Scientist: The target is the FZ domain of human Frizzled-9: RGAAPCQAVEIPMCRGIGYNLTRMPNLLGHTSQGEAAAELAEFAPLVQYGCHSHLRFFLCSLYAPMCTDQVSTPIPACRPMCEQARLRCAPIMEQFNFGWPDSLDCARLPTRNDPHALCMEA

The starting binder is this antibody Fv: VH: QITLKESGPTLVKPTQTLTLTCTFSGFLLNTNRIAVSWIRQPPGKALEWLASIFYNDKVNNNPSLKSRLTVTKDTSKNQVVLTMTNMDPVDTATYYCARLVSRRRFVWAFDIWGQGTLVTVSS VL: DIQMTQSPSSLSTSVGDRVTITCRASQDVAYVLAWYQQKPGKAPKLLIYAADTLESGVASRFSGSGSGTDFTFTISSLQPEDVATYFCQQSFLLPLTFGQGTKLEIK

Computed backbone of the complex, before any changes:
């Protein structure tokens, strides 16, 4: 089976976050960066609120995961990064009566010391 | 067809309490993507948001008026009630109820408005 | 509170002309901005949400653009029925706040 090749990060929100290469599909099921960018753009107001300094990195790690030739699967954020984002940003979402999104459920992400899964920390 | 209609007194004396009822039809207040809201417009001035109430009785209030406002709902009658205490002539305005809807995850807008009711506060 | 400031406060122009109205937020509101039309004696009508997205059933001559603090509303070719006051509204941060309005008239 062939792994999709790495491609340059083209999503505007995700430029300059610490890596320049990504690949699709991402863990959310998007097959192109265009698809990912459209959904990620919905979070621009949350990033602008400034509730958490690493929120942009966390979101980009899911929507445009880092690509390396050493691993054939996307490398997501680690669960603690998701939990920090949720802790700091969920109260802002609840201001308008929204819960933390199911798509960002932290339980789906590896813990930092998982011997069977790579994940990124900030 | 979605409608909202304001009802209540059109003349109130200073210091009295205003009670307005919004009766709506064509939708249910049953999800976190919809709220029923009160907005007012003093003659010749900008619209001012007063409060929004959600299906679970959560109320967001304008902080400048929070101590004077109470918003409740009666789901069996499709009604939302605004109570505003200690009325003053500066509160003279057209009062609207409107539906606040989420069009995107963080984007709310008032998509359907009632016709409004002018409330005059004077002796 | 986020102040929304519109310019101009009024304008008078001819049928068929292009109309441009601006809205400035006192702080960055991302794209979380709506435009409304209010005819005399009538309730406001939603025209545009998310800065640039046309509400269903609204004529295509209306458009919006911008993000952050500076937003533009455009009528590509003014029609007689477009005589109204137009105003912007941010829903980025509570309290929800409205611009003071721009009164549009036909010469």
């Amino acid at each position: 089976r062939g792994a999709a090749p790495c491609q340059a990060v083209e999503i505007p929100m995700c430029r300059g976050i610490g890596y320049n290469l990504t690949r699709m599909p991402n863990l959310l099921g998007h097959t192109s960066q265009g698809e990912a960018a459209a959904e990620l753009a919905e979070f621009a107001p949350l990033v602008q609120y400034g509730c958490h300094s690493h929120l942009r990195f966390f979101l980009c790690s899911l929507y445009a995961p880092m690509c390396t030739d050493q691993v054939s699967t996307p490398i997501p954020a680690c669960r603690p990064m998701c939990e920090q984002a949720r802790l700091r940003c969920a109260p802002i979402m609840e201001q308008f009566n929204f819960g933390w999104p199911d798509s960002l459920d932290c339980a789906r992400l590896p813990t930092r010391n998982d011997p069977h899964a790579l994940c990124m920390e900030a | 067809q979605i409608t909202l209609k304001e009802s209540g007194p059109t003349l109130v004396k200073p210091t009295q309490t205003l009670t307005l009822t919004c009766t709506f039809s064509g939708f249910l207040l049953n999800t976190n993507r919809i709220a029923v809201s009160w907005i007012r417009q003093p003659p010749g001035k900008a619209l001012e948001w007063l409060a929004s109430i959600f299906y679970n009785d959560k109320v967001n209030n304008n902080p400048s008026l929070k101590s004077r406002l109470t918003v409740t709902k009666d789901t069996s009658k499709n009604q939302v009630v605004l109570t505003m205490t200690n009325m003053d002539p500066v509160d003279t305005a057209t009062y609207y109820c409107a539906r606040l809807v989420s069009r995107r995850r963080f984007v709310w807008a008032f998509d359907i408005w009632g016709q409004g009711t002018l409330v005059t506060v004077s002796s | 509170d986020i102040q929304m400031t519109q310019s101009p406060s009024s304008l008078s122009t001819s049928v068929g002309d292009r109309v441009t109205i601006t809205c400035r937020a006192s702080q960055d509101v991302a794209y979380v901005l709506a435009w409304y039309q209010q005819k005399p004696g009538k309730a406001p009508k939603l025209l545009i949400y998310a800065a640039d997205t046309l509400e269903s059933g609204v004529a295509s001559r209306f458009s919006g653009s911008g993000s952050g603090t500076d937003f533009t509303f455009t009528i590509s070719s003014l029609q007689p029925e477009d005589v109204a006051t137009y105003f912007c509204q941010q829903s980025f941060l509570l309290p929800l706040t409205f611009g003071q309005g721009t009164k549009l008239e036909i010469k």

Where do they meet?

Colleague: On two helical stretches of the target, A41 to Y49 and I92 to F96, and the loop residues N97 and F98. VL mainly covers target P45, Q48 and Y49, VH reaches E42, N97 and F98, and both meet Q95 and F96. Numbering is sequential along each chain, with no antibody scheme. All structures and binding outcomes here are computed, and none is measured.

Scientist: Is VL Y31D+F92L a gain, a loss or neutral for binding?

Colleague: A predicted gain, and it becomes the reference. In CDR-L1, Y31 rests on target P45 and hydrogen-bonds to the A41 backbone, whereas aspartate hardly reaches the surface. In CDR-L3, leucine keeps target Y49 but gives up P45 and Q48. These losses don't explain the gain, though new contacts elsewhere, including a hydrogen bond from VH N56 to target N97, may contribute.

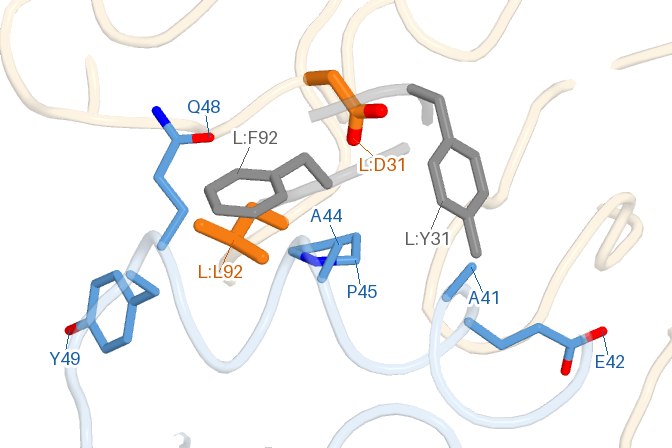
VL Y31D+F92L, with old side chains gray, new ones orange, and target residues, including A41, P45, Q48 and Y49, blue. The close-ups each come from a single predicted structure, whose polar contacts are dashed; only those that persist from model to model count as bonds in the text.

Scientist: What would you anticipate from VH W108F + VL A30V?

Colleague: A steep decline in predicted binding. In the reference, W108 of CDR-H3 lies against target F96 and F98, and VL A30 against target P45 and Q48. A smaller ring might underfill the aromatic patch, or valine might crowd the helix, but the variant has no reliable modelled structure to check.

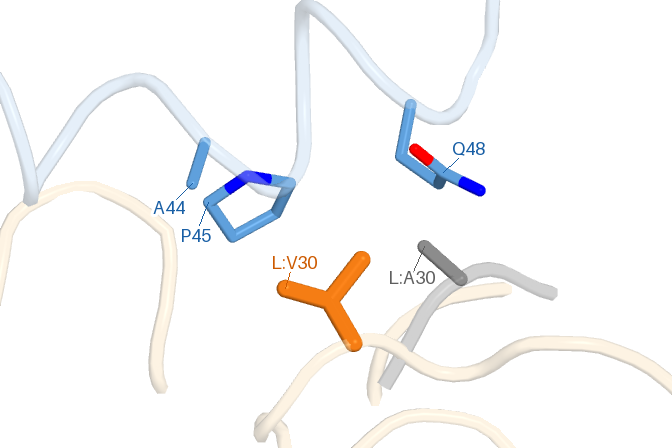
VL A30V beside target A44, P45 and Q48.

Scientist: How does VH F54M+R105Y compare with the reference?

Colleague: It probably underperforms. Methionine in CDR-H2 preserves the phenylalanine's contacts with target F96 and N97. In CDR-H3, tyrosine reaches target M93 and F98 and bonds to E42 through its backbone, but cannot keep arginine's salt bridge there. Losing that charge may hurt, although VH R33 picks up a bridge to the same glutamate.

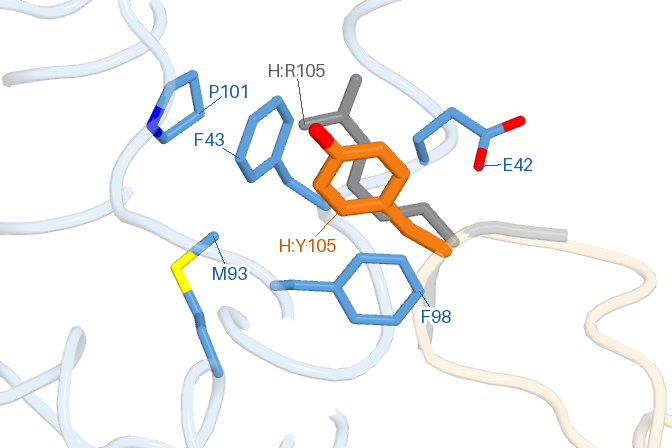
VH R105Y with target E42, F43, M93 and F98.

Scientist: Does VH W108F + VL D31Y reduce binding?

Colleague: Yes, it is predicted to reduce it greatly. The restored VL tyrosine lies against target A44 and P45, and VH F108 still touches target F96 and F98, so the local contacts offer little explanation. Elsewhere, VH N32 and K58 lose their packing against the target loop, perhaps reflecting a poorer overall fit.

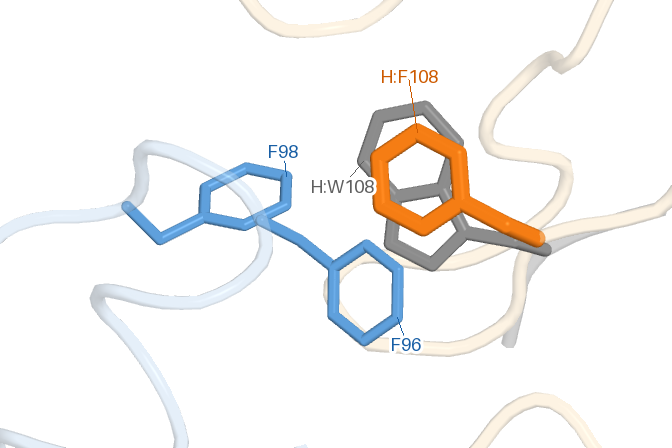
VH W108F next to target F96 and F98.

Scientist: What does VH F106R + VL D31F do to affinity?

Colleague: It raises predicted affinity, and both substitutions carry forward. VH F106 spreads across target E42, F43, P45, L46 and M93. Arginine gives up most of that to form a salt bridge with E42 and lie along F98. VH R33 also pairs with that glutamate, while VH R105 loses its bridge. VL F31 covers target A44 and P45, a nonpolar surface that plausibly suits a ring better than aspartate. Either substitution could account for the gain.

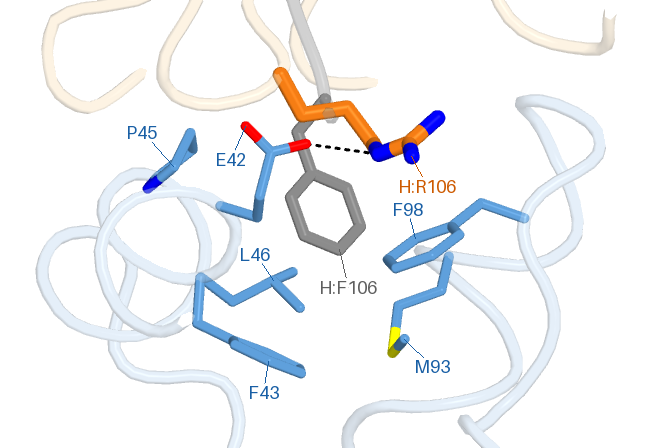
VH F106R among target E42, F43, P45, L46, M93 and F98.

Scientist: How would you label VH L29F+N60Y + VL L92M: gain, loss or neutral?

Colleague: A computed gain, making this the reference. In CDR-H2, N60 bonds to the backbone of target Q95. The longer tyrosine bonds to the backbones of E94 and N97 while resting against Q95 and N97. Flexible VL M92 keeps target Y49 and adds P45. VH position 29 has no steady target contact before or after, so the other substitutions are the likelier contributors, though none is isolated.

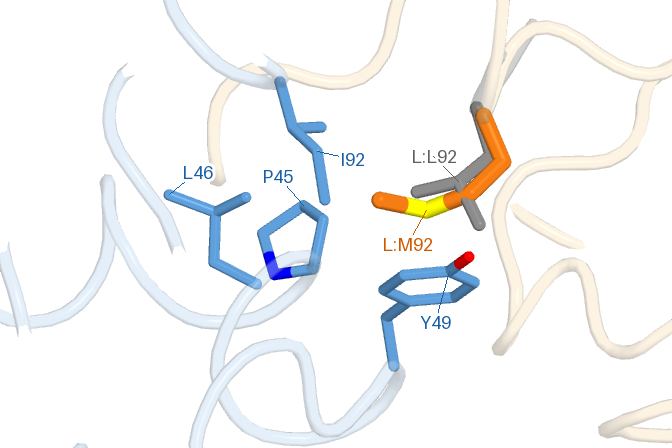
VL L92M with target P45, L46, Y49 and I92.

Scientist: What outcome would you expect for VH Y60N + VL M92F?

Colleague: A large predicted decline. Both restore starting residues, removing the tyrosine that spans target E94 to N97 and putting a rigid ring beside target P45 and Y49. No dependable binding arrangement emerges, so the new contacts are unknown.

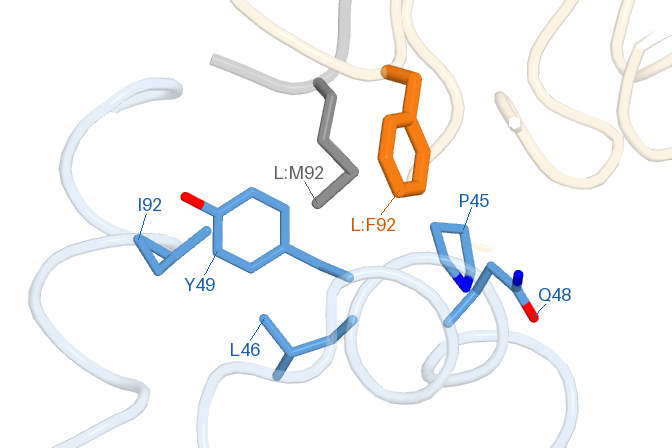
VL M92F near target P45, Q48 and Y49.

Scientist: Evaluate VH Y60N+R106F+W108F against the reference.

Colleague: It probably underperforms by a wide margin. VH N60 returns to the target Q95 backbone without tyrosine's packing. VH F106 trades the salt bridge with target E42 for broad nonpolar contact, and VH F108 touches target F98 as well as F96. That wider coverage apparently cannot make up for what is lost.

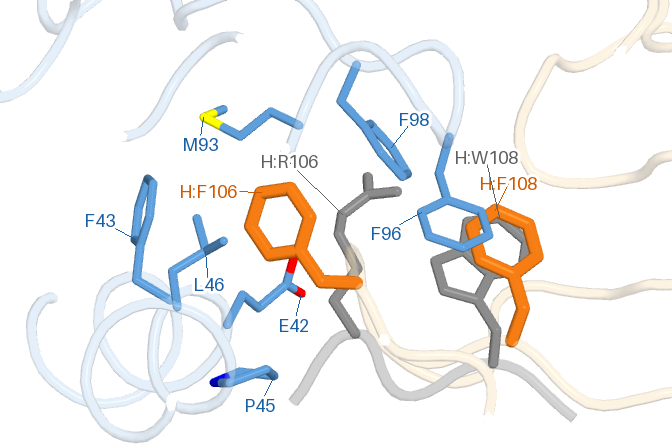
VH R106F+W108F with target E42, P45, M93, F96 and F98.

Scientist: Does VL M92I+L94G weaken binding?

Colleague: Yes, sharply, according to the prediction. In the reference, VL L94 sits against target Q95 and F96, and glycine leaves no side chain to do that. Isoleucine branches near the backbone and may fit target P45 and Y49 less easily than methionine. Both ideas are inferences, since the variant cannot be placed with confidence.

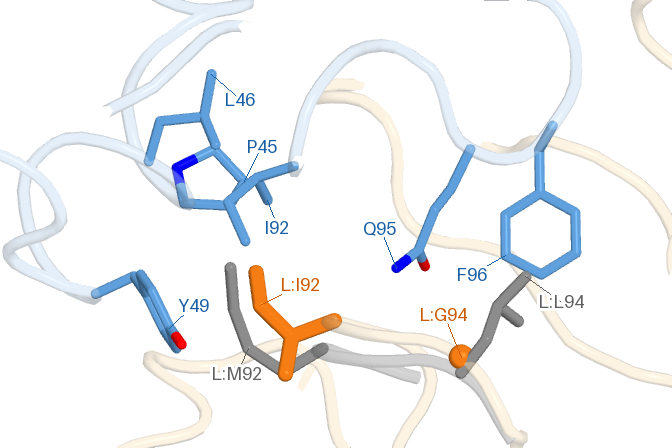
VL M92I+L94G beside target P45, Y49, Q95 and F96.

Scientist: What happens to affinity with VH Y60W + VL L94V?

Colleague: Predicted affinity falls a long way, and the modelled complex is too uncertain to read. Tryptophan is bulkier than tyrosine and lacks its hydroxyl, which could disrupt bonding to the backbone of target E94 and N97. Valine may be too short to match leucine's reach toward target F96.

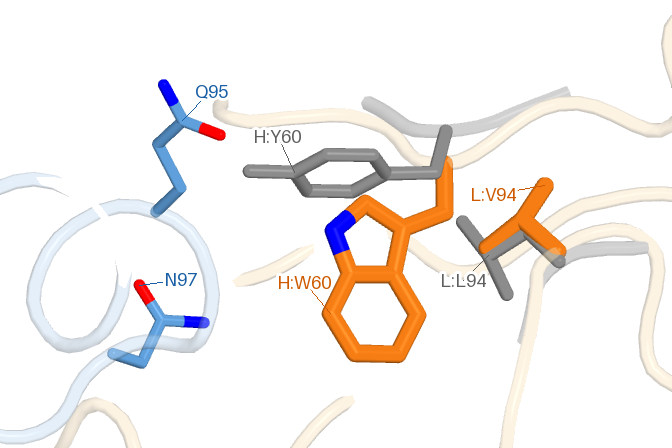
VH Y60W + VL L94V near target Q95 and N97, with the old binder laid onto the new pose.

Scientist: Gain, loss or neutral for VH V107W+W108V + VL D28T?

Colleague: A predicted loss. VH V107 only grazes target P45, whereas tryptophan there covers P45, L46, M93, F96 and F98. VH V108 retains target F96, and VL T28 settles against target Y49, which aspartate only brushes. However, VH R106 loses both its bridge to target E42 and its contact with F98, so the new ring may be displacing it.

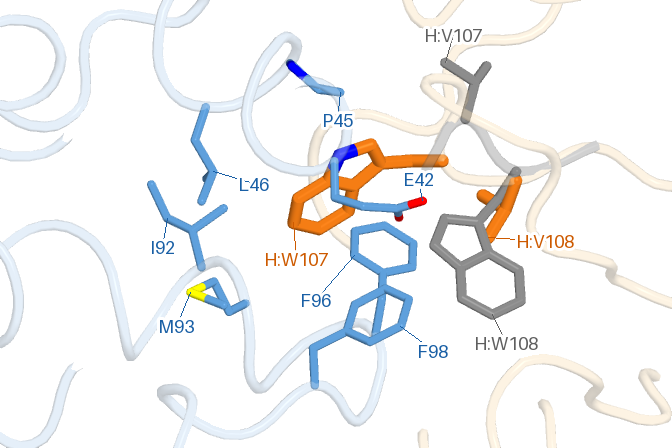
VH V107W+W108V among target E42, P45, L46, M93, F96 and F98.

Scientist: What do you anticipate for VH Y60N + VL F31Y+M92L?

Colleague: A large drop in computed binding. VL Y31 touches the same target residues as phenylalanine, A44, P45 and Q48, while VL L92 lets go of P45. VH N60 again offers just a bond to the target Q95 backbone. Losing the VH tyrosine is a plausible cause, but the VL substitutions may share the cost.

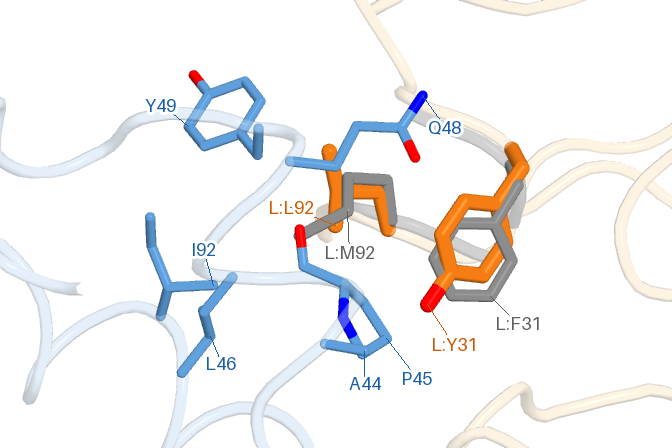
VL F31Y+M92L with target A44, P45, Q48 and Y49.

Scientist: How does VH Y60D+W108F measure up to the reference?

Colleague: It probably falls far short. Aspartate puts a short, negative side chain where tyrosine reaches the target backbone at E94 and N97, and phenylalanine shrinks the ring against target F96. Without a trustworthy structure, the cause stays open.

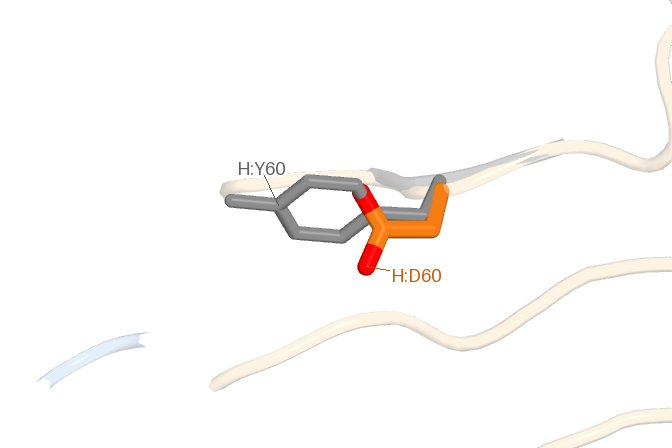
VH Y60D, with the old binder laid onto the new pose and no target residue close enough to draw.

Scientist: Does VH W108F + VL L94G lower binding?

Colleague: Yes, the predicted loss is large. VL G94 keeps the backbone hydrogen bond to target Q95 but loses leucine's packing against Q95 and F96. VH F108 touches target F96 and F98, while VH F54 loses target F96 and VH R33 its bridge to target E42. Both substitutions remove bulk around target F96, which may loosen the wider interface.

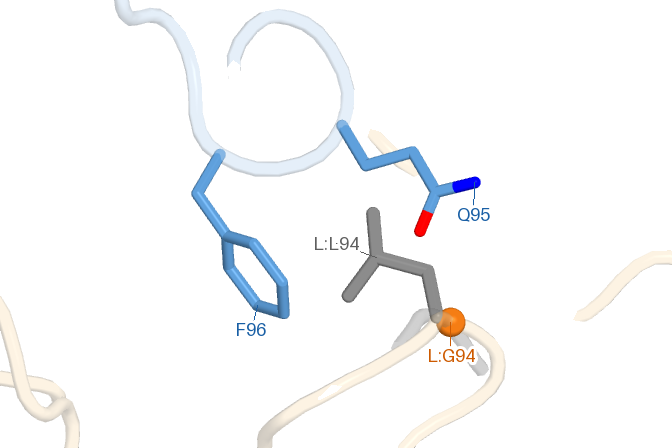
VL L94G next to target Q95 and F96.

Scientist: Which design comes out best overall?

Colleague: The one carrying VH L29F+N60Y+F106R + VL Y31F+F92M relative to the start. It is predicted to bind far better than the starting Fv, with a confidently modelled interface: VH: QITLKESGPTLVKPTQTLTLTCTFSGFLFNTNRIAVSWIRQPPGKALEWLASIFYNDKVYNNPSLKSRLTVTKDTSKNQVVLTMTNMDPVDTATYYCARLVSRRRRVWAFDIWGQGTLVTVSS VL: DIQMTQSPSSLSTSVGDRVTITCRASQDVAFVLAWYQQKPGKAPKLLIYAADTLESGVASRFSGSGSGTDFTFTISSLQPEDVATYFCQQSMLLPLTFGQGTKLEIK

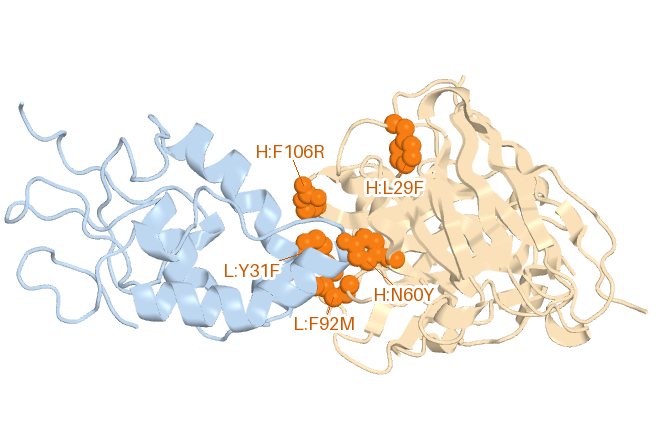
The whole final complex, with the target pale blue, the binder pale orange, and side chains that differ from the start as orange spheres.

Scientist: So what does this target want from a binder?

Colleague: The predictions favor positive charge beside target E42, supplied by VH R33 and R106. Along target E94 to N97, they favor a side chain that both packs and reaches the backbone with hydrogen bonds, as VH Y60 does, supported by VH F54 and N56. Target F96 suits substantial hydrophobic neighbours: VH W108 and VL L94 and L96. The target helix from A44 to Y49 suits a nonpolar ring at VL 31 and a flexible methionine at VL 92.

They disfavor variants that replace VH Y60, shrink VH W108 or VL L94, or give up VH R106's salt bridge for more hydrophobic coverage. Since the substitutions always come in combinations, each of these preferences is an inference about its position.